# Nanobody variants against the *Labrys* ubiquinol-cytochrome C chaperone

The target is the ubiquinol-cytochrome C chaperone from *Labrys*.

Target sequence: MFGLFRNRARDAQIARLYDQILAQSRDPALFIEGRVPDTVEGRTDMMLLHLFLLMHRLNDEQGEIREIAQGVCDRFFAELDRAMREMGVGDLAVPKKMRKIADIYTGCSSSYGNALHKPDNEELTQVLLRNVYARDEARLPQARALAGYVRRASNALGDASLASLASGSLPFPTPALGESA

Starting nanobody, numbered sequentially: QVQLVESGGGLVQAGGSLRLSCAASRYTFPFFPMAWFRRAPGKEREFVAAISASGGSTYYADSVKGRFTISRDHAKNTVSLQMNSLRPEDTAVYYCAIGLFPRYPGSEEYYLYWGQGTRVTVSA

In silico complex, binder last:
């Protein structure tokens, strides 16, 4: 098979995974039951969280699946840059805004990853309270519920076969963010 | 936190070659694009070369195109700059950087992490 056909298949896989990350990050349960602020900042936080979950699952993998994951990340930031310019953010301002988002992602990715290595959700709850809810202690129940969802999502991605992920299927659970989490 | 350490600088005569290397520590997947910038004495820092996160795309300032080659090695977590046909005007401190630049790599505002730099001196 020539590399041209492999590149088309990879691009399709990247697009499917990217679309699923966007779709899951927009699930109304995150904003209604989860009380994630329905602002540009809160929506960005949800997109970065779900991007992180995929990257975290694939961190130790090699080969084609890792190239696909890198492609999803590249597309995510390229689309964000493009969207800012289309919304009228000045061309000279976009690079600084992109640097800020990259800084947020790297900080969040580090703290979420460290918290997920712990067996309980205590640290993950505090990281989410800080990152998503601006340290508002009134949101502690929602942060705890969101931590439960994040761990279920991480586990679901961990249980999925690499073949299934490579086909463009992300097994995100329903964000059941009510009182049962 | 991510740390960038440049190496390979030194003194070389015009027409000579040097290879710069930049090692990134505590830098894990996913990867961002990487670049080299330089600052000559009394001048502003300027773009030299950049490479995409995957390594599939490279970008060069006009002043170095055809003479310099950027490459990266994900296994070693390094980026390299092969500098051939060096000229006295290439004398500068060379900086490695990591950032996001989906369109134009030359804007320093895209770059999140910077190394301390390595000095290159090209004598006549």
């Amino acid at each position: 098979m020539f590399g041209l056909f492999r590149n088309r298949a990879r691009d399709a896989q990247i697009a499917r995974l990217y679309d699923q990350i966007l779709a899951q990050s927009r699930d109304p349960a995150l904003f209604i039951e989860g009380r994630v602020p329905d602002t540009v900042e809160g929506r960005t936080d949800m997109m970065l969280l779900h991007l992180f979950l995929l990257m975290h699952r694939l961190n130790d993998e090699q080969g084609e699946i890792r190239e696909i994951a890198q492609g999803v990340c590249d597309r995510f930031f390229a689309e964000l840059d493009r969207a800012m310019r289309e919304m009228g953010v000045g061309d000279l301002a976009v690079p600084k805004k992109m640097r800020k988002i990259a800084d947020i992602y790297t900080g969040c990715s580090s703290s979420y990853g460290n918290a997920l290595h712990k067996p309980d959700n205590e640290e993950l709850t505090q990281v989410l309270l800080r990152n998503v809810y601006a340290r508002d202690e009134a949101r502690l129940p929602q942060a705890r519920a969101l931590a439960g969802y994040v761990r279920r999502a991480s586990n679901a991605l961990g249980d999925a076969s690499l073949a299934s992920l490579a086909s463009g299927s992300l097994p995100f659970p329903t964000p059941a963010l009510g009182e049962s989490a | 936190q991510v740390q960038l350490v440049e190496s390979g600088g030194g003194l070389v005569q015009a027409g000579g070659s040097l290879r710069l290397s930049c090692a990134a520590s505590r830098y894990t997947f996913p990867f961002f694009p990487m670049a080299w910038f330089r600052r000559a004495p009394g001048k502003e820092r300027e773009f030299v070369a950049a490479i995409s996160a995957s390594g599939g795309s490279t970008y060069y300032a006009d002043s170095v195109k055809g003479r310099f080659t950027i490459s990266r090695d994900h296994a070693k977590n390094t980026v390299s700059l092969q500098m051939n046909s060096l000229r006295p005007e290439d004398t500068a401190v060379y900086y490695c950087a990591i950032g996001l630049f989906p369109r134009y790599p030359g804007s320093e505002e895209y770059y999140l992490y910077w190394g301390q730099g390595t000095r290159v001196t090209v004598s006549a």

All structures here are modeled, and every effect on binding is a prediction rather than a measurement.

## The CDR1 and CDR3 loops

Round 1 tests Phe31→Ser + Pro102→Arg. Phe31 makes a backbone hydrogen bond with target Gln70, and Pro102 rests against target Ala78 and Asp81. The calculation disfavors the pair. The nanobody shifts, with Arg102 forming salt bridges to target Glu67 and Asp74, but these apparently do not compensate for reduced CDR1 contact around Gln70.

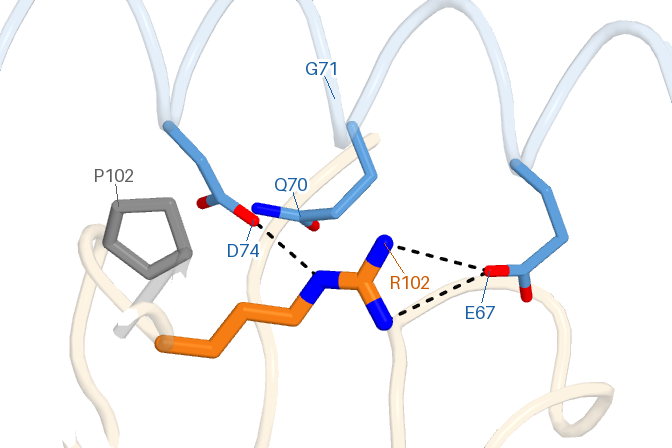
Pro102→Arg near target Glu67, Gln70 and Asp74, with the old binder overlaid on the new pose (old side chain gray, new orange, target blue). Each close-up shows one of several predicted models, with close polar atoms joined by dashes; some don't hold up in repeat predictions, and the text doesn't count them.

In round 2, Glu109→Trp + Tyr110→Leu replaces a salt bridge partner of target Arg99 and a tyrosine hydrogen-bonded to target Asp81 and Arg85. By the model, binding is far less likely. No reliable pose emerges, perhaps because hydrophobic replacements cannot satisfy these charged partners.

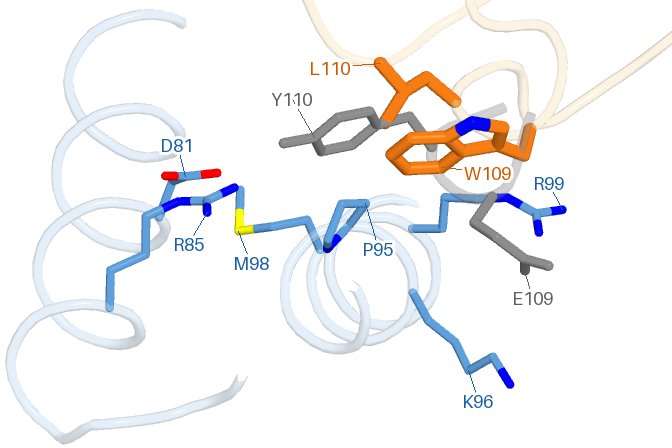
Glu109→Trp + Tyr110→Leu with target Asp81, Arg85, Pro95 and Arg99.

Round 3 introduces Phe31→Tyr + Leu100→Ile. Phe31 bonds with target Gln70, while Leu100 lies against target Phe77, Met98 and Ala102. This variant is favored by the calculation and becomes the parent sequence. Ile100 keeps the same hydrophobic neighbors, and Tyr31 adds a hydrogen bond to target Arg66. The new hydroxyl may help, although neither mutation is tested alone.

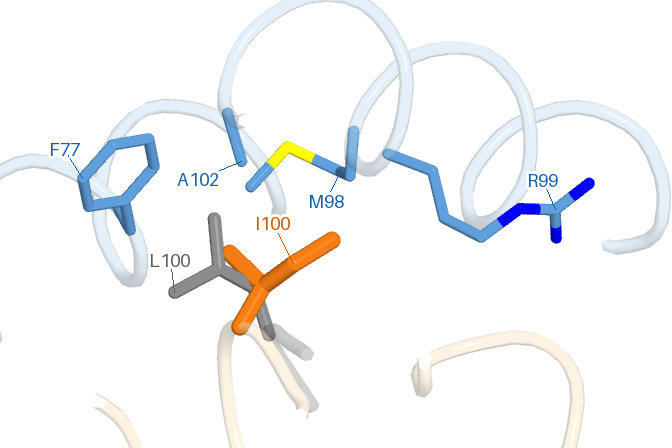
Leu100→Ile beside target Phe77, Met98 and Ala102.

Round 4 combines Tyr31→Glu + Glu109→Val + Tyr111→Trp. Tyr31 bonds with target Arg66 and Gln70, Glu109 contacts target Pro95 and Arg99, and Tyr111 only grazes Arg99. The calculation strongly disfavors the combination. The nanobody cannot be placed with confidence, so contacts offer no explanation.

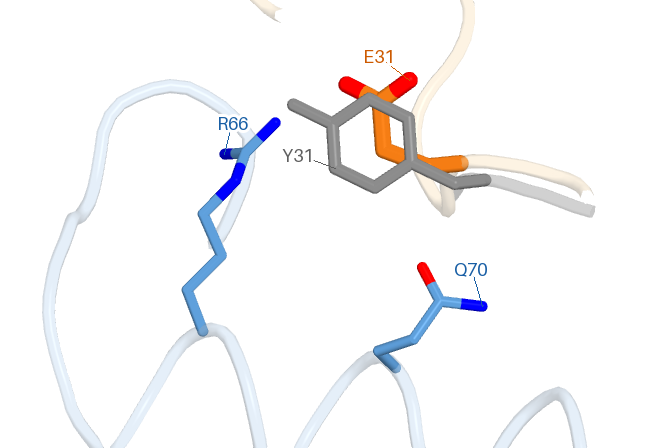
Tyr31→Glu with target Arg66 and Gln70.

Round 5, Tyr31→Glu + Leu112→Asn, changes the same tyrosine and a leucine lying across target Arg99, Ala102 and Asp103. The model finds this variant much less likely to bind. Glu31 makes no bond to target Arg66 despite their opposite charges, and Asn112 hydrogen-bonds to Asp103 but leaves Ala102. The new polar contact seems a poor exchange for those lost.

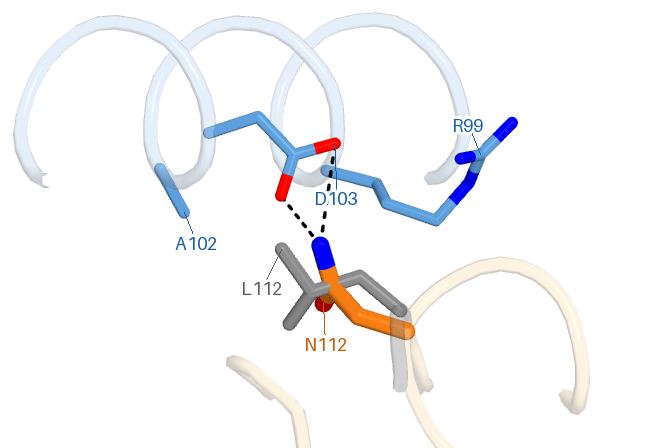
Leu112→Asn beside target Arg99, Ala102 and Asp103.

Tyr31→Leu + Ile100→Leu + Leu112→Tyr, in round 6, alters the partner of target Arg66 and both aliphatic residues touching target Ala102. It is heavily disfavored by the calculation. Leu31 lacks the tyrosine's hydrogen bonds, Leu100 retains only Ala102, and Tyr112 only target Arg99. Since Leu100 packs more fully in the starting design, its poorer fit probably reflects the accompanying mutations.

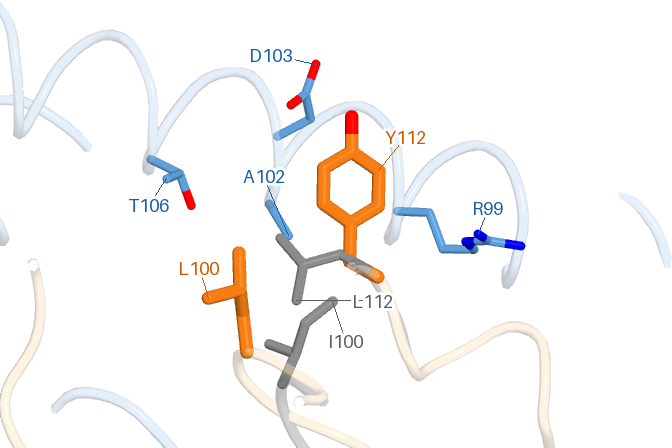
Ile100→Leu + Leu112→Tyr near target Arg99, Ala102 and Asp103, with the old binder overlaid on the new pose.

Round 7 makes Tyr31→Asn + Phe32→Leu + Tyr110→Lys. On the target, Tyr31 engages Arg66, Phe32 covers Phe77 and Thr106, and Tyr110 spans Asp81, Arg85, Pro95 and Met98. Modeled binding becomes far less likely. There is no dependable pose, and removing three aromatic rings may simply strip away too much contact surface.

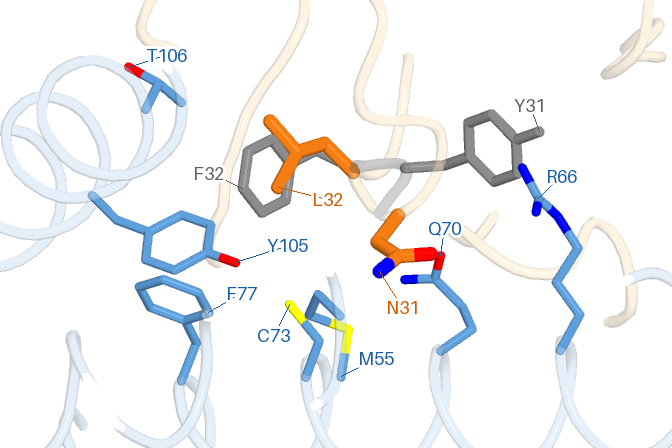
Tyr31→Asn + Phe32→Leu overlaid on the earlier pose, near target Arg66, Phe77 and Thr106.

## Charged CDR3 contacts and the CDR1 surface

Round 8 tests Arg103→Gln + Glu109→Asp. Arg103 forms a salt bridge with target Asp81 but lies near the positive target Arg85; Glu109 contacts target Pro95 and Arg99. The calculation favors the pair, which is carried forward. Gln103 makes no stable contact, while the shorter Asp109 adds packing against target Lys96 and a salt bridge to Arg99. Reduced repulsion, better charge pairing or both could be responsible.

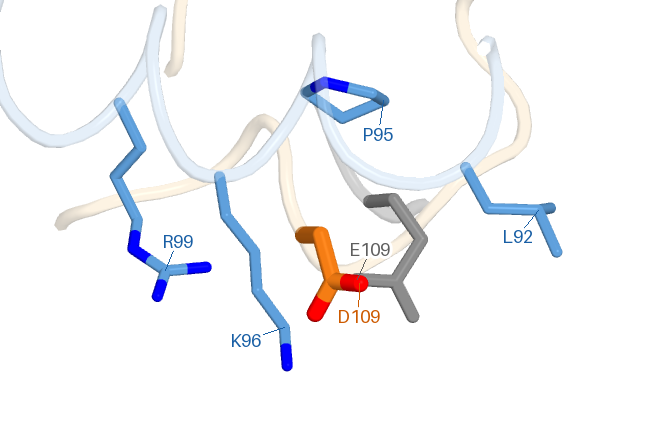
Glu109→Asp beside target Pro95, Lys96 and Arg99.

In round 9 the mutations are Tyr27→Arg + Phe32→Leu + Ala53→Lys. Tyr27 has no lasting contact, Phe32 touches target Thr106, and Ala53 skims target Gln70 and Asp74. The variant is less likely to bind, by the model. Arg27 pairs with target Asp60 in a shifted pose, but binder Phe29 and Pro30 lose packing, which may outweigh the salt bridge.

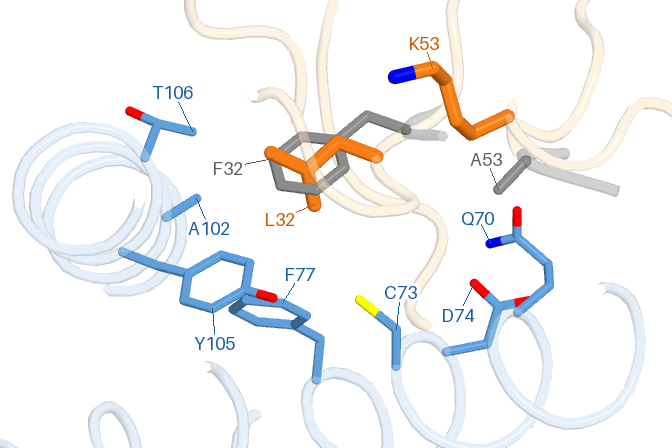
Phe32→Leu + Ala53→Lys with target Gln70, Phe77 and Thr106.

Round 10 applies Pro30→Tyr + Phe32→Tyr. Pro30 nestles among target Met55, Cys73 and Tyr105, and Phe32 meets target Thr106. The calculation disfavors this by a wide margin. Tyr32 hydrogen-bonds to Thr106, but the pose moves and Tyr30 lies against target Asn59 and Arg66, suggesting that its ring does not fit the proline's niche.

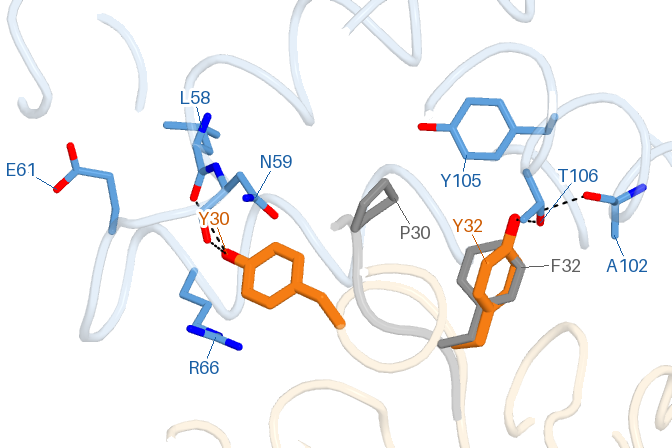
Pro30→Tyr + Phe32→Tyr near target Asn59, Arg66 and Thr106, with the old binder overlaid on the new pose.

Round 11, Tyr31→Pro + Asp109→Leu, replaces residues bonded to target Arg66 and Gln70 and to target Arg99, respectively. The model makes binding much less likely. Pro31 only brushes Gln70, and Leu109 keeps the backbone hydrogen bond but cannot form the salt bridge. Polar losses in both loops plausibly contribute.

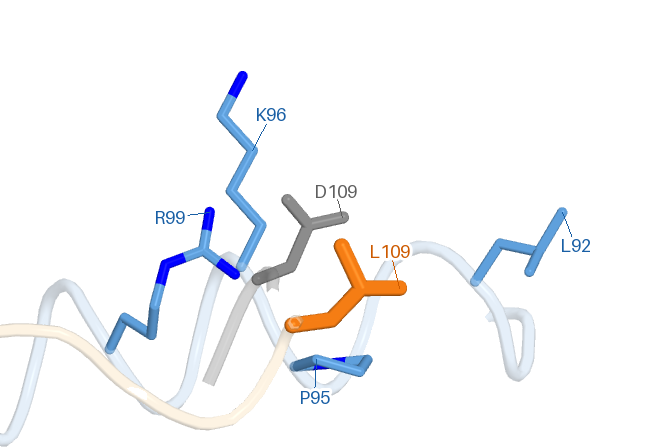
Asp109→Leu beside target Pro95, Lys96 and Arg99.

Round 12 brings Pro30→Ser + Tyr31→Thr + Pro102→Leu. Pro30 contacts target Met55, Cys73 and Tyr105, Tyr31 holds target Arg66 and Gln70, and Pro102 meets target Ala78 and Asp81. The set is strongly disfavored by the calculation. In an altered pose, Thr31 reaches Tyr105 while Ser30 and Leu102 make only glancing contact. The small polar residues probably cover the hydrophobic patch poorly.

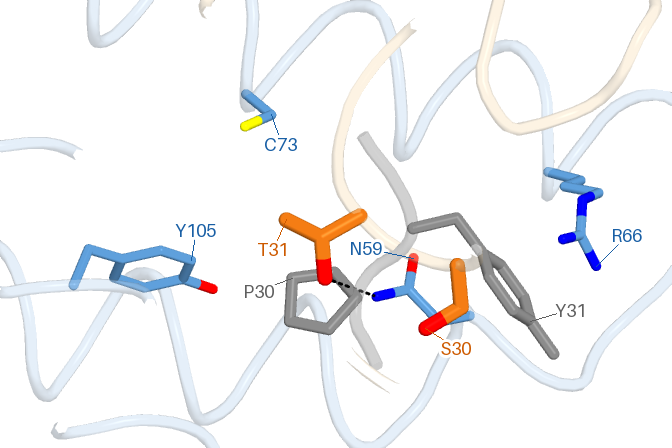
Pro30→Ser + Tyr31→Thr near target Arg66, Cys73 and Tyr105, with the old binder overlaid on the new pose.

Round 13 tests Tyr31→Ile + Pro102→Leu + Gln103→Arg. Tyr31 again holds target Arg66 and Gln70, Pro102 meets target Ala78 and Asp81, and Gln103 has no steady partner. By the model, this variant is more likely to bind, and it becomes the parent sequence. The pose shifts, and Ile31 settles against target Met55, Cys73, Phe77 and Tyr105 while keeping the backbone bond with Gln70. Binder Phe29 now reaches target Phe52 and His56. Neither Leu102 nor Arg103 makes lasting contact, so burial of the branched, nonpolar isoleucine is the likeliest explanation, though the CDR3 mutations could act through loop shape.

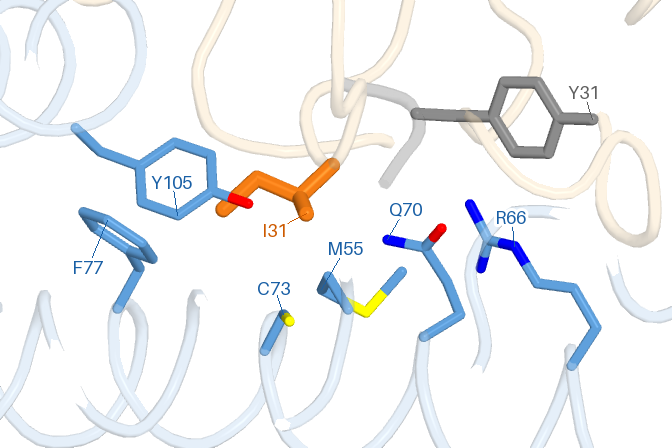
Tyr31→Ile among target Met55, Cys73, Phe77 and Tyr105.

## The Met55 patch and its surroundings

Round 14 makes Ile31→Phe + Asp109→Leu + Tyr111→Ser. Ile31 occupies the patch around target Met55, Asp109 contacts target Pro95 and Arg99, and Tyr111 lightly touches Arg99. The calculation disfavors the change. Contacts at positions 109 and 111 persist, but Phe31 gives up target Phe77 and Tyr105 for Asn59, Arg66 and Ala69. Binder Phe29 loses packing, possibly crowded out by the larger ring.

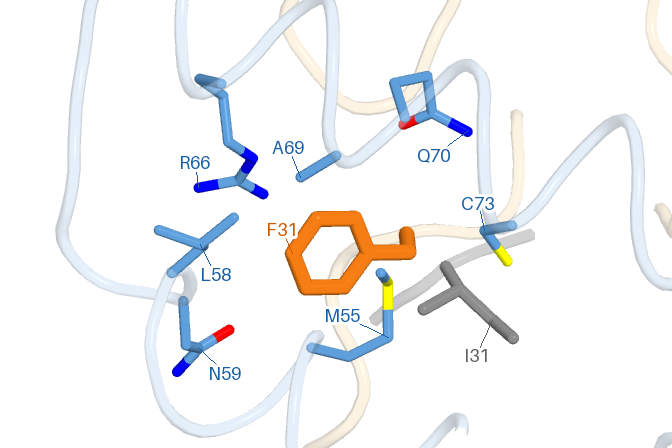
Ile31→Phe with target Met55, Asn59, Arg66 and Cys73.

In round 15, Tyr27→Lys + Asp109→Pro replaces a ring now resting on target Thr106 and the aspartate beside target Pro95 and Arg99. Binding is less likely in the model. Pro109 preserves the aspartate's contacts, but Lys27 finds no stable partner, and binder Phe29 and Phe32 lose contacts. A loosened CDR1 may account for the decline.

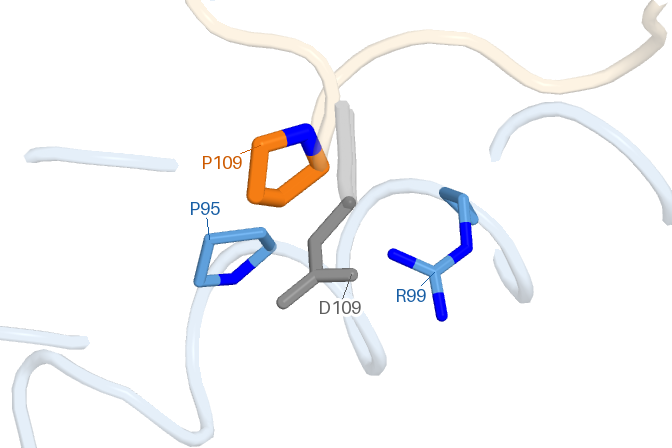
Asp109→Pro beside target Pro95 and Arg99.

Round 16 examines Tyr27→Thr + Tyr113→Asp. Both tyrosines contact target Thr106, and Tyr113 also hydrogen-bonds to target Asp103. The calculation sharply disfavors the pair. Thr27 scarcely reaches Thr106, Asp113 puts a negative charge beside Asp103, and binder Phe29 loses packing. Repulsion probably compounds the lost contacts.

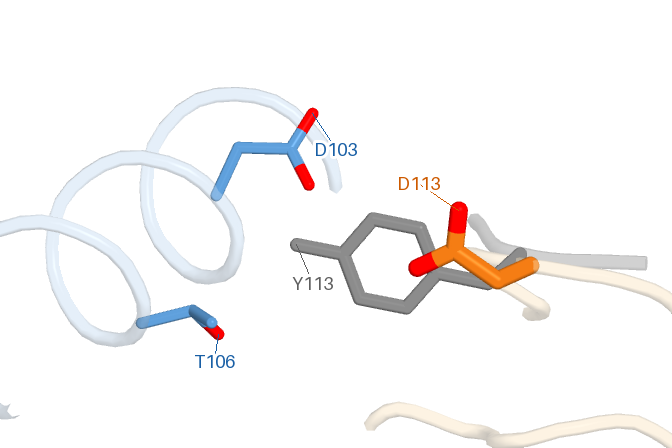
Tyr113→Asp with target Asp103 and Thr106.

Round 17 tests Tyr27→Arg + Ser54→Arg. Tyr27 lies on target Thr106, and Ser54, in CDR2, hydrogen-bonds with target Glu67 and Gln70. The model rates the variant less likely to bind. Arg54 gains a salt bridge to Glu67 but approaches target Arg66, while Arg27 has no steady contact and binder Phe29 again loses packing. These costs appear to exceed the gain.

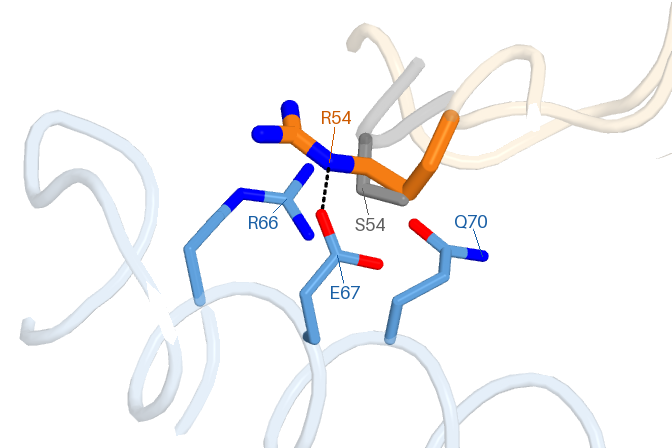
Ser54→Arg beside target Arg66, Glu67 and Gln70.

## The interface as a whole

The best design comes from round 13. It differs from the start by Phe31→Ile + Leu100→Ile + Pro102→Leu + Glu109→Asp and is far more likely to bind by the model, with a confidently predicted interface.

Final sequence: QVQLVESGGGLVQAGGSLRLSCAASRYTFPIFPMAWFRRAPGKEREFVAAISASGGSTYYADSVKGRFTISRDHAKNTVSLQMNSLRPEDTAVYYCAIGIFLRYPGSEDYYLYWGQGTRVTVSA

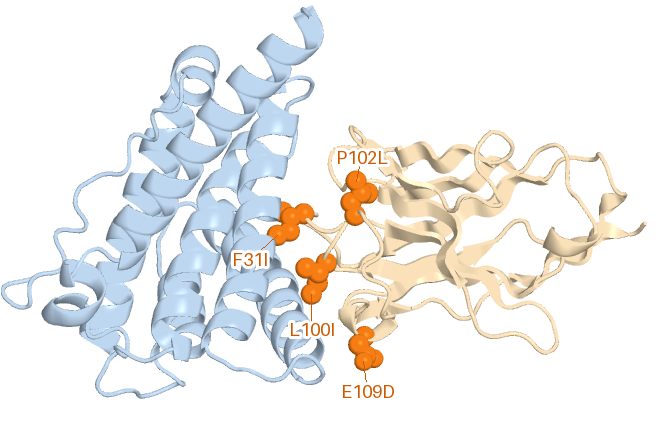
The final complex, with the target pale blue, the binder pale orange and side chains that differ from the start as orange spheres.

Because every round combines mutations, preferences at single positions remain inferences. In CDR1, the predictions favor hydrophobic coverage: isoleucine at 31 against target Met55, Cys73, Phe77 and Tyr105, supported by aromatic rings at 27, 29 and 32. In CDR2, a small hydrogen-bonding residue at 54 suits the mixed charges of target Arg66 and Glu67.

In CDR3, they favor aliphatic residues at 100 and 112 around target Ala102, tyrosine at 110 for target Asp81 and Arg85, and tyrosine at 113 for target Asp103 and Thr106. Aspartate is retained at 109 near target Arg99, although its final contacts do not establish a need for charge. The predictions argue against removing these aromatic rings, placing small polar residues at 31, setting like charges together, or gaining a salt bridge at the expense of CDR1 packing.